Reading the binding site of a DUF424 family protein through nanobody variants

One phenylalanine stands out on this target: it sits on a helix, while the rest of the site considered here is built from strands and loops. Around it lies a largely greasy surface of isoleucines, leucines, methionines and other aromatics, with a few polar and charged residues among them. The target is a DUF424 family protein from Candidatus Thermoplasmatota, and the sequence shown may be only one domain of it. The binder is a nanobody, which meets its target mainly through three loops, CDR1, CDR2 and CDR3.

Target sequence: MNQEGGDTVSQAKKICIKMYVVGNEIMVAACDAELVGKTLKDGDINFKVSKDFYYDIQGDMKMLEEHLQKATIANLVGERCVKCGVEMGLIMEENILIIDGVPHAQFALMI

Starting nanobody: QVQLQESGGGLVQPGGSLTLSCAASGYTFSIFAMGWFRQAPGKENEGVAAIITFEGRTTYADSVKGRFTISRDNAKDTVYLRMNSLKPEDTAIYYCASKTWESIPRGKYDYWGQGTQVTVSS

Co-folded model of the target and the binder:
């Protein structure tokens, strides 16, 4: 049984996910849903959170966890997505870059 | 969003050595891989070496394997191509290129430097 009330609201489709199968790799690109299509600017940096790259589906945090459990490489943008990676032990905090106030991180599993 | 600047080209004698550098700037977290390509007069552009920047896996063209080494300095967002045992056939304009995460499904390098000339002659 899922937790009631607040968990249901907080887990409503707040992230975007796209999964790619490239050879033997499972690549997951995910971002906080409100970031899709935005350009993050920090000094000379212009990072577009591209819908084509990050969005195939919109889902909740449980869906993100399920995708990341399968991923061999991943690119994560946003506080929710990056926090998920950290809590799963996939992202080391020293490897998080903050761009325009938004965390961004990547991981790859060694074979 | 990514700018690449090569340096280190020049004139060198056969059997000599040269190290090329490529400094990346801008949003370098978008970079998945960086590589070196070369174009000799009258020839098509060919891949020389590549490195997956965040994990370090490398690949080489057969013609340079054992003579050239690609490496990356993560702190400087710079890749290097150490070229040893240079031959006249290595004479070319050498280009640095980067493949972003978004490029992976398209299979192409998106950002290119302006090139640096390497000439191997007596």
């Amino acid at each position: 049984m899922n937790q009631e009330g607040g968990d249901t609201v907080s887990q409503a489709k707040k992230i975007c996910i796209k999964m790619y199968v490239v050879g033997n790799e499972i690549m997951v690109a995910a971002c906080d849903a409100e970031l899709v299509g935005k350009t993050l600017k920090d000094g000379d940096i212009n990072f577009k959170v591209s819908k084509d790259f990050y969005y195939d589906i919109q889902g909740d945090m449980k869906m993100l966890e399920e995708h990341l459990q399968k991923a061999t490489i991943a690119n994560l943008v946003g506080e929710r997505c990056v926090k998920c990676g950290v809590e799963m032990g996939l992202i080391m905090e020293e490897n998080i870059l903050i761009i325009d106030g938004v965390p961004h991180a990547q991981f790859a599993l060694m074979i | 969003q990514v700018q690449l600047q090569e340096s280190g080209g020049g004139l060198v004698q056969p059997g000599g050595s040269l190290t090329l550098s490529c400094a990346a700037s801008g949003y370098t977290f978008s970079i998945f891989a960086m590589g070196w390509f070369r174009q000799a007069p009258g020839k098509e552009n060919e891949g020389v070496a590549a490195i997956i920047t965040f994990e370090g896996r490398t690949t080489y063209a057969d013609s340079v394997k054992g003579r050239f080494t690609i490496s990356r300095d993560n702190a400087k967002d710079t890749v290097y191509l150490r070229m040893n045992s240079l031959k006249p056939e290595d004479t070319a304009i050498y280009y640095c290129a980067s493949k972003t995460w978004e490029s992976i499904p398209r299979g192409k390098y998106d950002y290119w430097g302006q090139g640096t000339q390497v000439t191997v002659s007596s």

Numbering runs straight along each chain as shown, not by an antibody scheme, so the helical phenylalanine is F53. Nothing here was tested in a laboratory: the structures and every effect on binding are a model's predictions. For the starting design the model found no placement it could trust, so its contacts could not be read. Each variant below was compared with the running best, which at first was that starting design.

A change was made to the binder in all three loops: Y27L in CDR1, E55G in CDR2 and E102D in CDR3. The predicted outcome for binding was a decline. Neither design had a trustworthy placement, so no contacts explain it. The swaps removed an aromatic ring, removed a charge and shortened an acid, and their effects cannot be separated. The starting design stayed the running best.

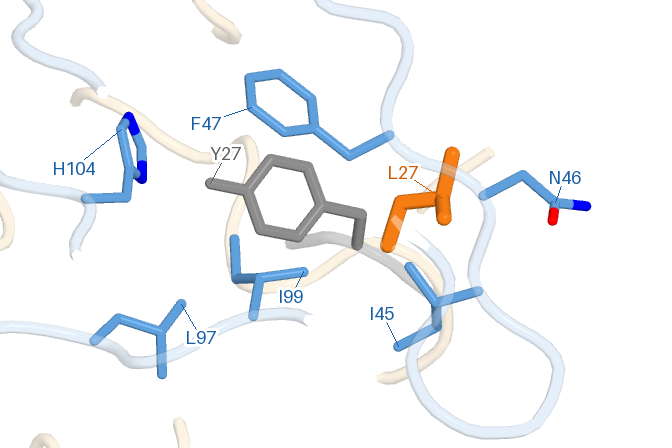
Y27L in CDR1, old side chain gray and new one orange, near target residues I45, N46, F47, L97, I99 and H104 in blue. Each close-up shows one of several predicted models, with close polar atoms joined by dashes; the text follows the consensus of the predictions, so the two can differ.

What F29E in CDR1 did, basically, was reduce predicted binding. The swap put a negative charge where a greasy aromatic ring had been. Again neither placement could be trusted, so the contacts are silent; the likely reason is that a charge is costly to bury against a greasy surface. F29 was kept.

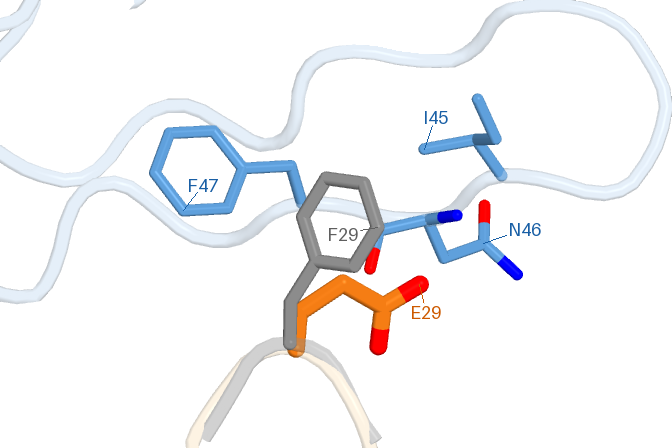
F29E, with the old binder laid onto the new pose, near target residues I45, N46 and F47.

With G26L introduced at the start of CDR1, what we saw was tighter predicted binding. Glycine has no side chain to offer, and leucine brought a greasy one. The only contact it showed was a light brush with the target's D44, too little to account for the gain. The variant became the running best, carrying L26.

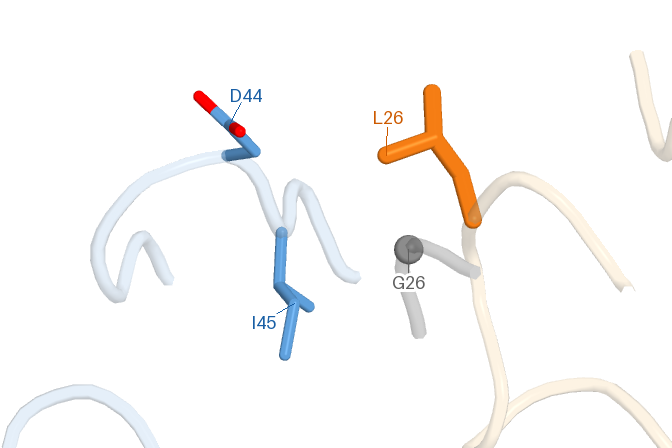
G26L, near target residues D44 and I45.

The R57S variant, changed in CDR2, showed much reduced predicted binding to the target. In the running best, R57 lay against the target's M110. With serine there, the model lost its confident placement. Serine is short and uncharged, so it probably could not replace the reach of arginine. R57 was kept.

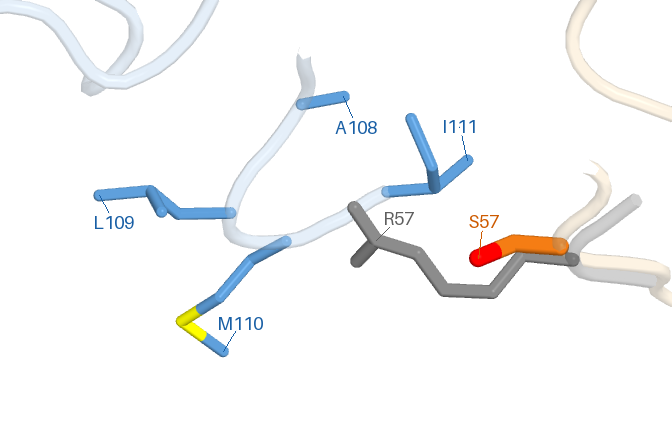
R57S, near target residues A108, L109, M110 and I111.

A change was made to the binder in CDR3: I104V. The predicted outcome for binding was an improvement. Both side chains are greasy, valine being slightly smaller, and both rested on the target's M27. The one new contact came from elsewhere, as the binder's F32 settled against I73. That may have contributed, though the contacts do not prove it. V104 joined L26 in the running best.

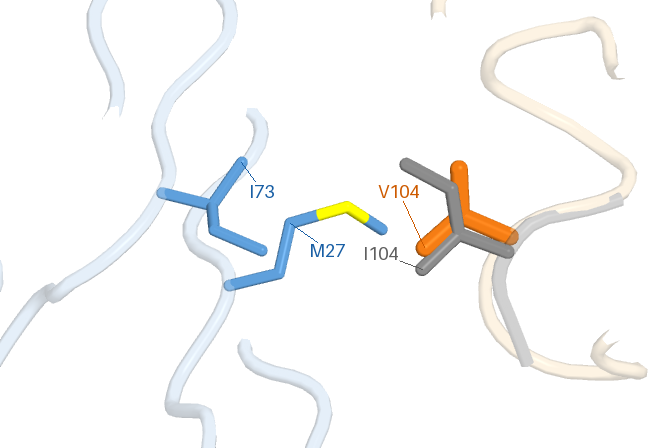
I104V, near target residues M27 and I73.

What E55K in CDR2 did, basically, was reduce predicted binding. E55 had only grazed A108 and M110. K55 formed a salt bridge with the target's E25 and lay against A108, but the whole pose shifted. F29 lost F47 and I99, while Y27 gained I45, F47 and L97. The new charge pair apparently did not repay the rearrangement. E55 was kept.

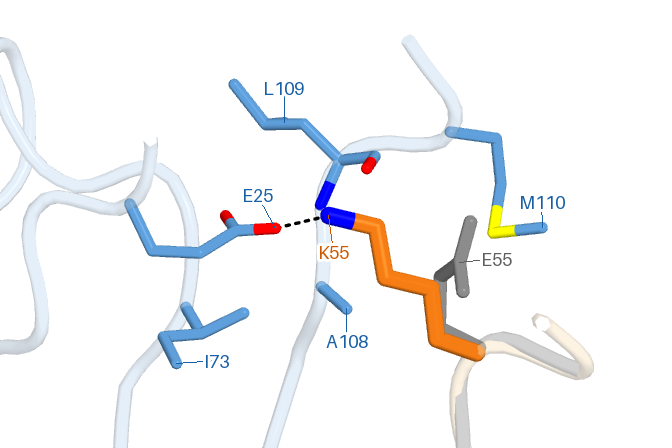
E55K, with the old binder laid onto the new pose, near target residues E25, I73, A108, L109 and M110.

With T28Q and F29Y introduced in CDR1 and P105A in CDR3, what we saw was far looser predicted binding. Beforehand T28 touched L97, F29 nestled among I45, F47, L97, I99 and H104, and P105 covered Y20 and M27. Afterwards no placement was trustworthy. Glutamine is bulkier and more polar than threonine, and alanine is smaller than proline, but the three swaps cannot be told apart. None was carried forward.

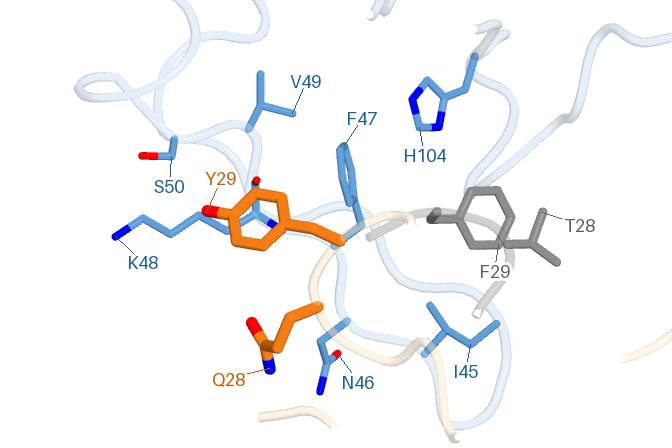
T28Q and F29Y, with the variant laid onto the earlier design's pose, near target residues I45, N46, F47, K48, V49, S50 and H104.

The variant with L26D and F32Y in CDR1 and W101Y in CDR3 showed much reduced predicted binding to the target. In the running best, L26 met I45, F32 met I73, and W101 spread over M27, F53, I73, A74, N75 and Q106. The confident placement disappeared. A charge at 26 and a smaller ring at 101 both seem poor matches for greasy neighbors, but the shares of blame are unknown. All three original residues stayed.

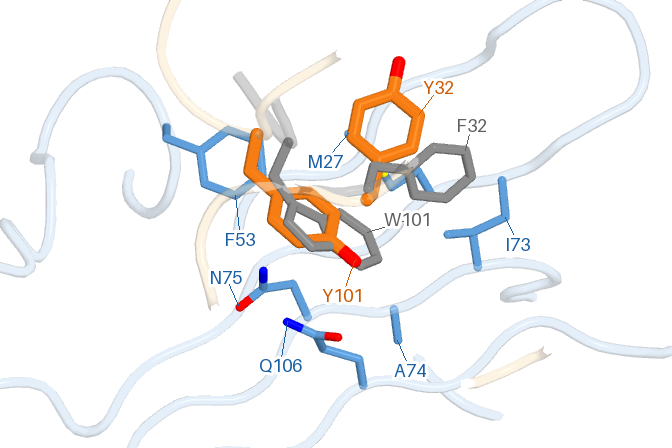
F32Y and W101Y, with the variant laid onto the earlier design's pose, near target residues M27, F53, I73, A74, N75 and Q106.

A change was made to the binder in each loop: L26Y in CDR1, F54S in CDR2 and P105R in CDR3. The predicted outcome for binding was a steep decline. L26 had rested on I45, F54 on Q106 and F107, and P105 on Y20 and M27; the variant had no reliable placement. Serine gives up the ring at 54 and arginine puts a charge at 105, either of which could hurt. The running best was unchanged.

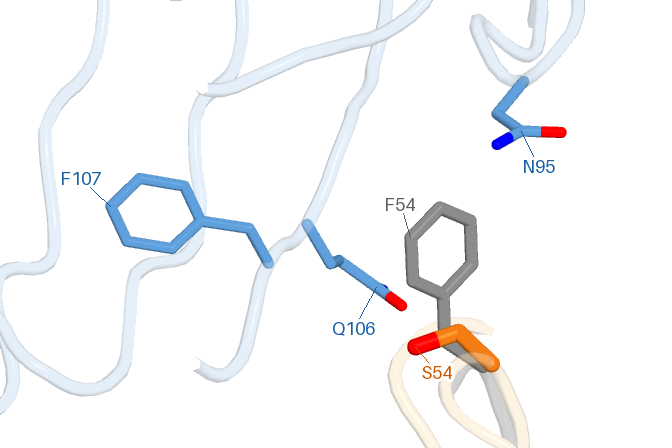
F54S, with the variant laid onto the earlier design's pose, near target residues N95, Q106 and F107.

What F54W in CDR2 did, basically, was reduce predicted binding. The larger ring kept Q106 and F107 and added A108, so the local contacts actually grew. Elsewhere, F29 lost F47 and I99, while Y27 gained I45. Tryptophan's extra bulk may have disturbed the fit of CDR1. F54 was kept.

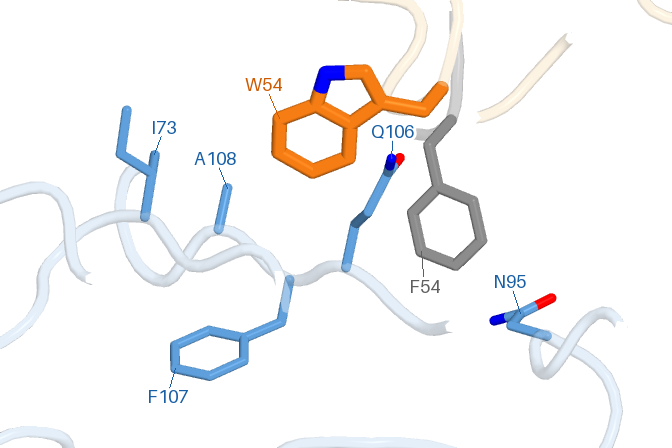
F54W, near target residues I73, N95, Q106, F107 and A108.

With Y27E and F29Y introduced in CDR1 and K99I in CDR3, what we saw was tighter predicted binding. Y27 had held no steady contact; E27 lay against N46. Y29 kept I45, F47, L97 and I99 from the old ring's contacts, gave up H104, and gained a hydrogen bond to the target's D42. The binder's residue 99 touched nothing steadily before or after, and P105 picked up V22. Tyrosine keeps an aromatic ring and adds a hydroxyl, which suits a greasy pocket with an acid nearby, but the gain belongs to the three swaps together. All three were carried forward.

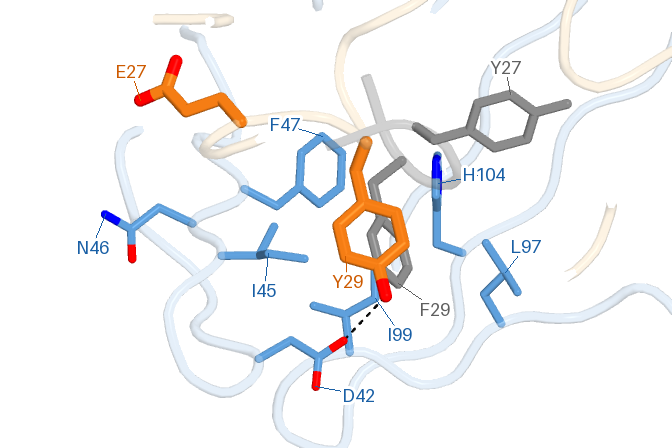
Y27E and F29Y, near target residues D42, I45, N46, F47, L97, I99 and H104.

The P105V variant, changed in CDR3, showed much reduced predicted binding to the target. P105 had covered Y20, V22 and M27, and with valine the model had no placement it trusted. Valine is greasy too, so greasiness alone does not seem to be enough here; proline's rigid ring may matter, though the contacts cannot confirm it. P105 was kept.

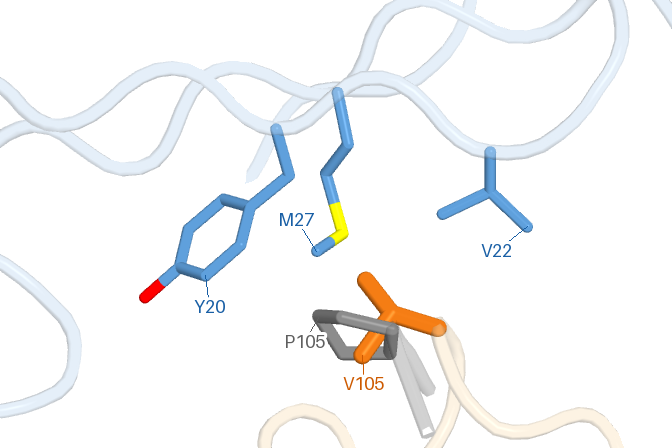
P105V, near target residues Y20, V22 and M27.

A change was made to the binder in two loops: Y29D and F32Q in CDR1 and W101Y in CDR3. The predicted outcome for binding was a steep decline. Lost from view were Y29's hydrogen bond to D42 and its greasy contacts, F32's contact with I73, and W101's broad cover of M27, F53, A74, N75 and Q106. Two of the three swaps replaced an aromatic ring with something polar or charged, a likely handicap on this surface. No single swap can be blamed, and the running best stood.

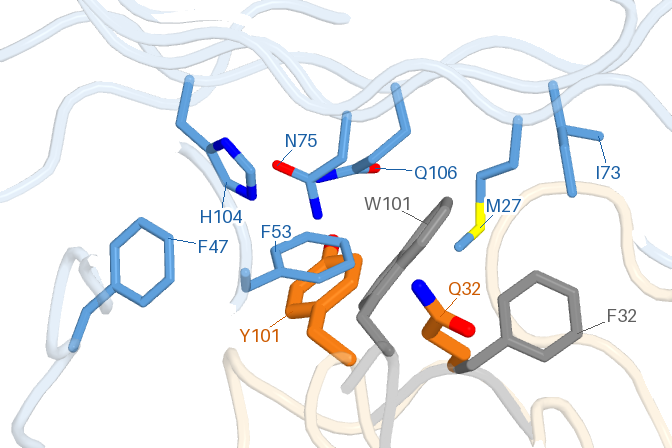
F32Q and W101Y, with the variant laid onto the earlier design's pose, near target residues M27, F47, F53, I73, N75, H104 and Q106.

What Y29R in CDR1, F54L in CDR2 and W101F in CDR3 did together, basically, was sharply reduce predicted binding. Before the swaps, Y29 joined D42 to the greasy patch around it, F54 covered Q106, F107 and A108, and W101 spanned M27, F53, A74, N75 and Q106. None of this could be read afterwards. All three swaps gave up aromatic surface, two by losing the ring and one by shrinking it, which may be the common thread. None was kept.

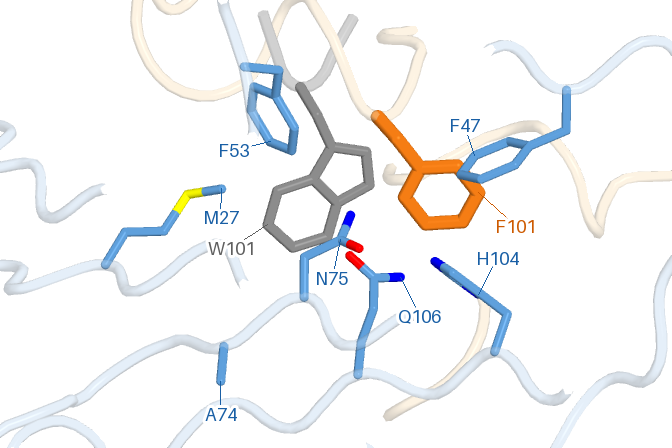
W101F, near target residues M27, F47, F53, A74, N75, H104 and Q106.

With L26F and T28V introduced in CDR1 and E55K in CDR2, what we saw was tighter predicted binding. F26 grazed I45 and N46 just as L26 had. V28 turned T28's faint touch on I45 into a fuller contact. E55 had rested on A108; K55 covered A108 and I111, and its side chain formed hydrogen bonds to the backbone of both. F32 let go of I73. A long, positively charged side chain is well suited to such bonds, yet E55K alone had fared worse in an earlier background, so the credit stays shared. All three swaps entered the running best.

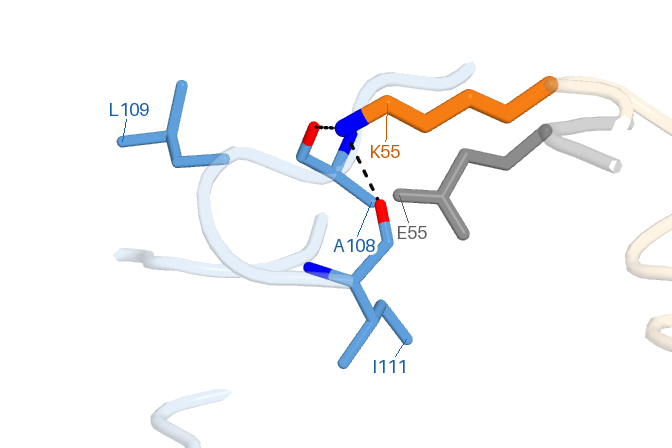
E55K, near target residues A108, L109 and I111.

The variant with K55Y in CDR2 and W101H and E102L in CDR3 showed much reduced predicted binding to the target. K55 had been bonded to the backbone of A108 and I111, W101 had covered M27, F53, I73, A74, N75 and Q106, and E102 had made a hydrogen bond to S50 while touching F53. No reliable placement remained. Leucine cannot make E102's side-chain hydrogen bond, and histidine is smaller than tryptophan, but the swaps were not separated. The original three stayed.

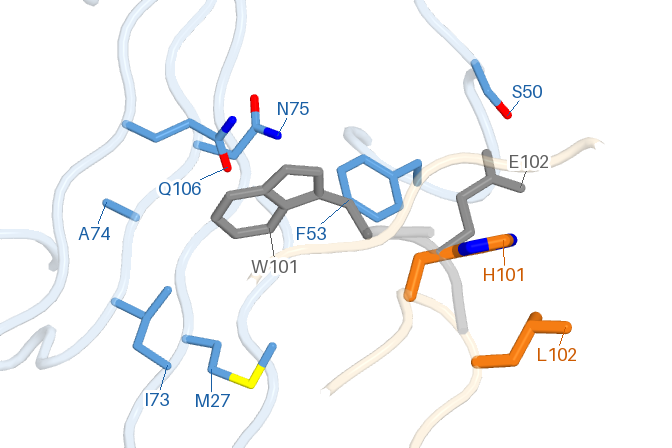
W101H and E102L, near target residues M27, S50, F53, I73, A74, N75 and Q106.

A change was made to the binder in CDR1: Y29D. The predicted outcome for binding was a steep decline. Y29 had held D42 by a hydrogen bond and rested on I45, F47, L97 and I99; D29 kept only L97. V28 lost I45, the binder's I52 lost I111, and K55 lost its bond to I111's backbone. F32 regained I73 and R57 formed a salt bridge with E25, evidently not enough to compensate. Aspartate has no ring and brings a negative charge near the target's own D42, a plausible reason for the loss. Y29 was kept.

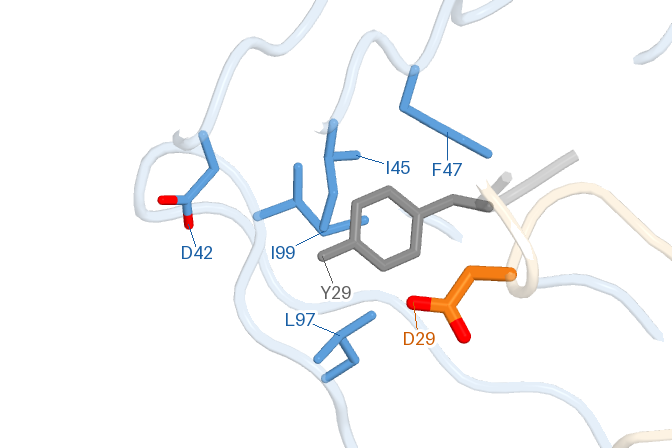
Y29D, near target residues D42, I45, F47, L97 and I99.

The best design overall was therefore the running best that carried F26, E27, V28, Y29, K55, I99 and V104. It was predicted to bind far better than the starting nanobody, and the model placed it with confidence.

Final nanobody: QVQLQESGGGLVQPGGSLTLSCAASFEVYSIFAMGWFRQAPGKENEGVAAIITFKGRTTYADSVKGRFTISRDNAKDTVYLRMNSLKPEDTAIYYCASITWESVPRGKYDYWGQGTQVTVSS

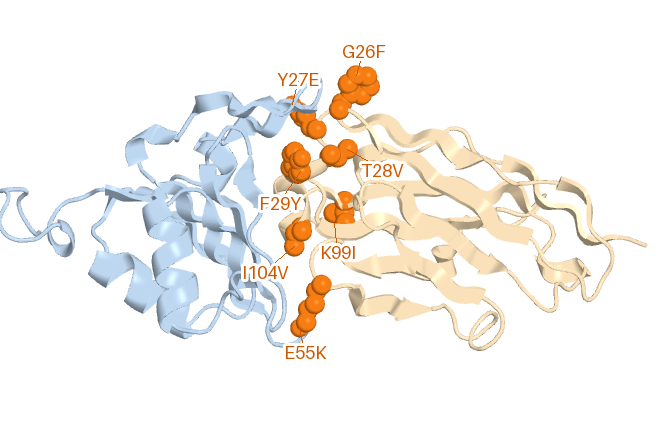
The whole complex, target pale blue and final binder pale orange, with the side chains that differ from the starting design as orange spheres.

For a binder at this site, the predictions favor an aromatic residue at 29, ideally tyrosine, which can sit among I45, F47, L97 and I99 and also hydrogen bond to D42. Acids there did worse even as single swaps, and arginine appeared only in a failed combination. Beside it, the final design has V28 on I45 and E27 in a salt bridge with K48, both plausible choices although each arrived with other swaps. At 26, leucine helped on its own and phenylalanine was acceptable in company, while the variants with aspartate or tyrosine there failed alongside other changes.

In CDR3, W101 is the broad anchor, reaching F53 and its neighbors. Tyrosine, phenylalanine and histidine all appeared there in much weaker variants, but never alone, so the case for tryptophan is strong rather than settled. P105 has firmer support, since valine by itself was costly. V104 is a compact greasy contact for M27. E102, bonded to S50, is worth keeping, with the caution that its replacements were tested only in combinations.

In CDR2, the predictions favor phenylalanine at 54, where tryptophan alone was worse, and arginine at 57, where serine alone was much worse. Lysine at 55 can bond to the backbone of A108 and I111, but its value seems to depend on the rest of the binder. What to avoid, above all, is putting an acid at 29, trimming R57 or replacing P105. It is also wise to judge a new contact by what the other loops lose: E55K and F54W each gained contacts locally and still came out worse when tried alone.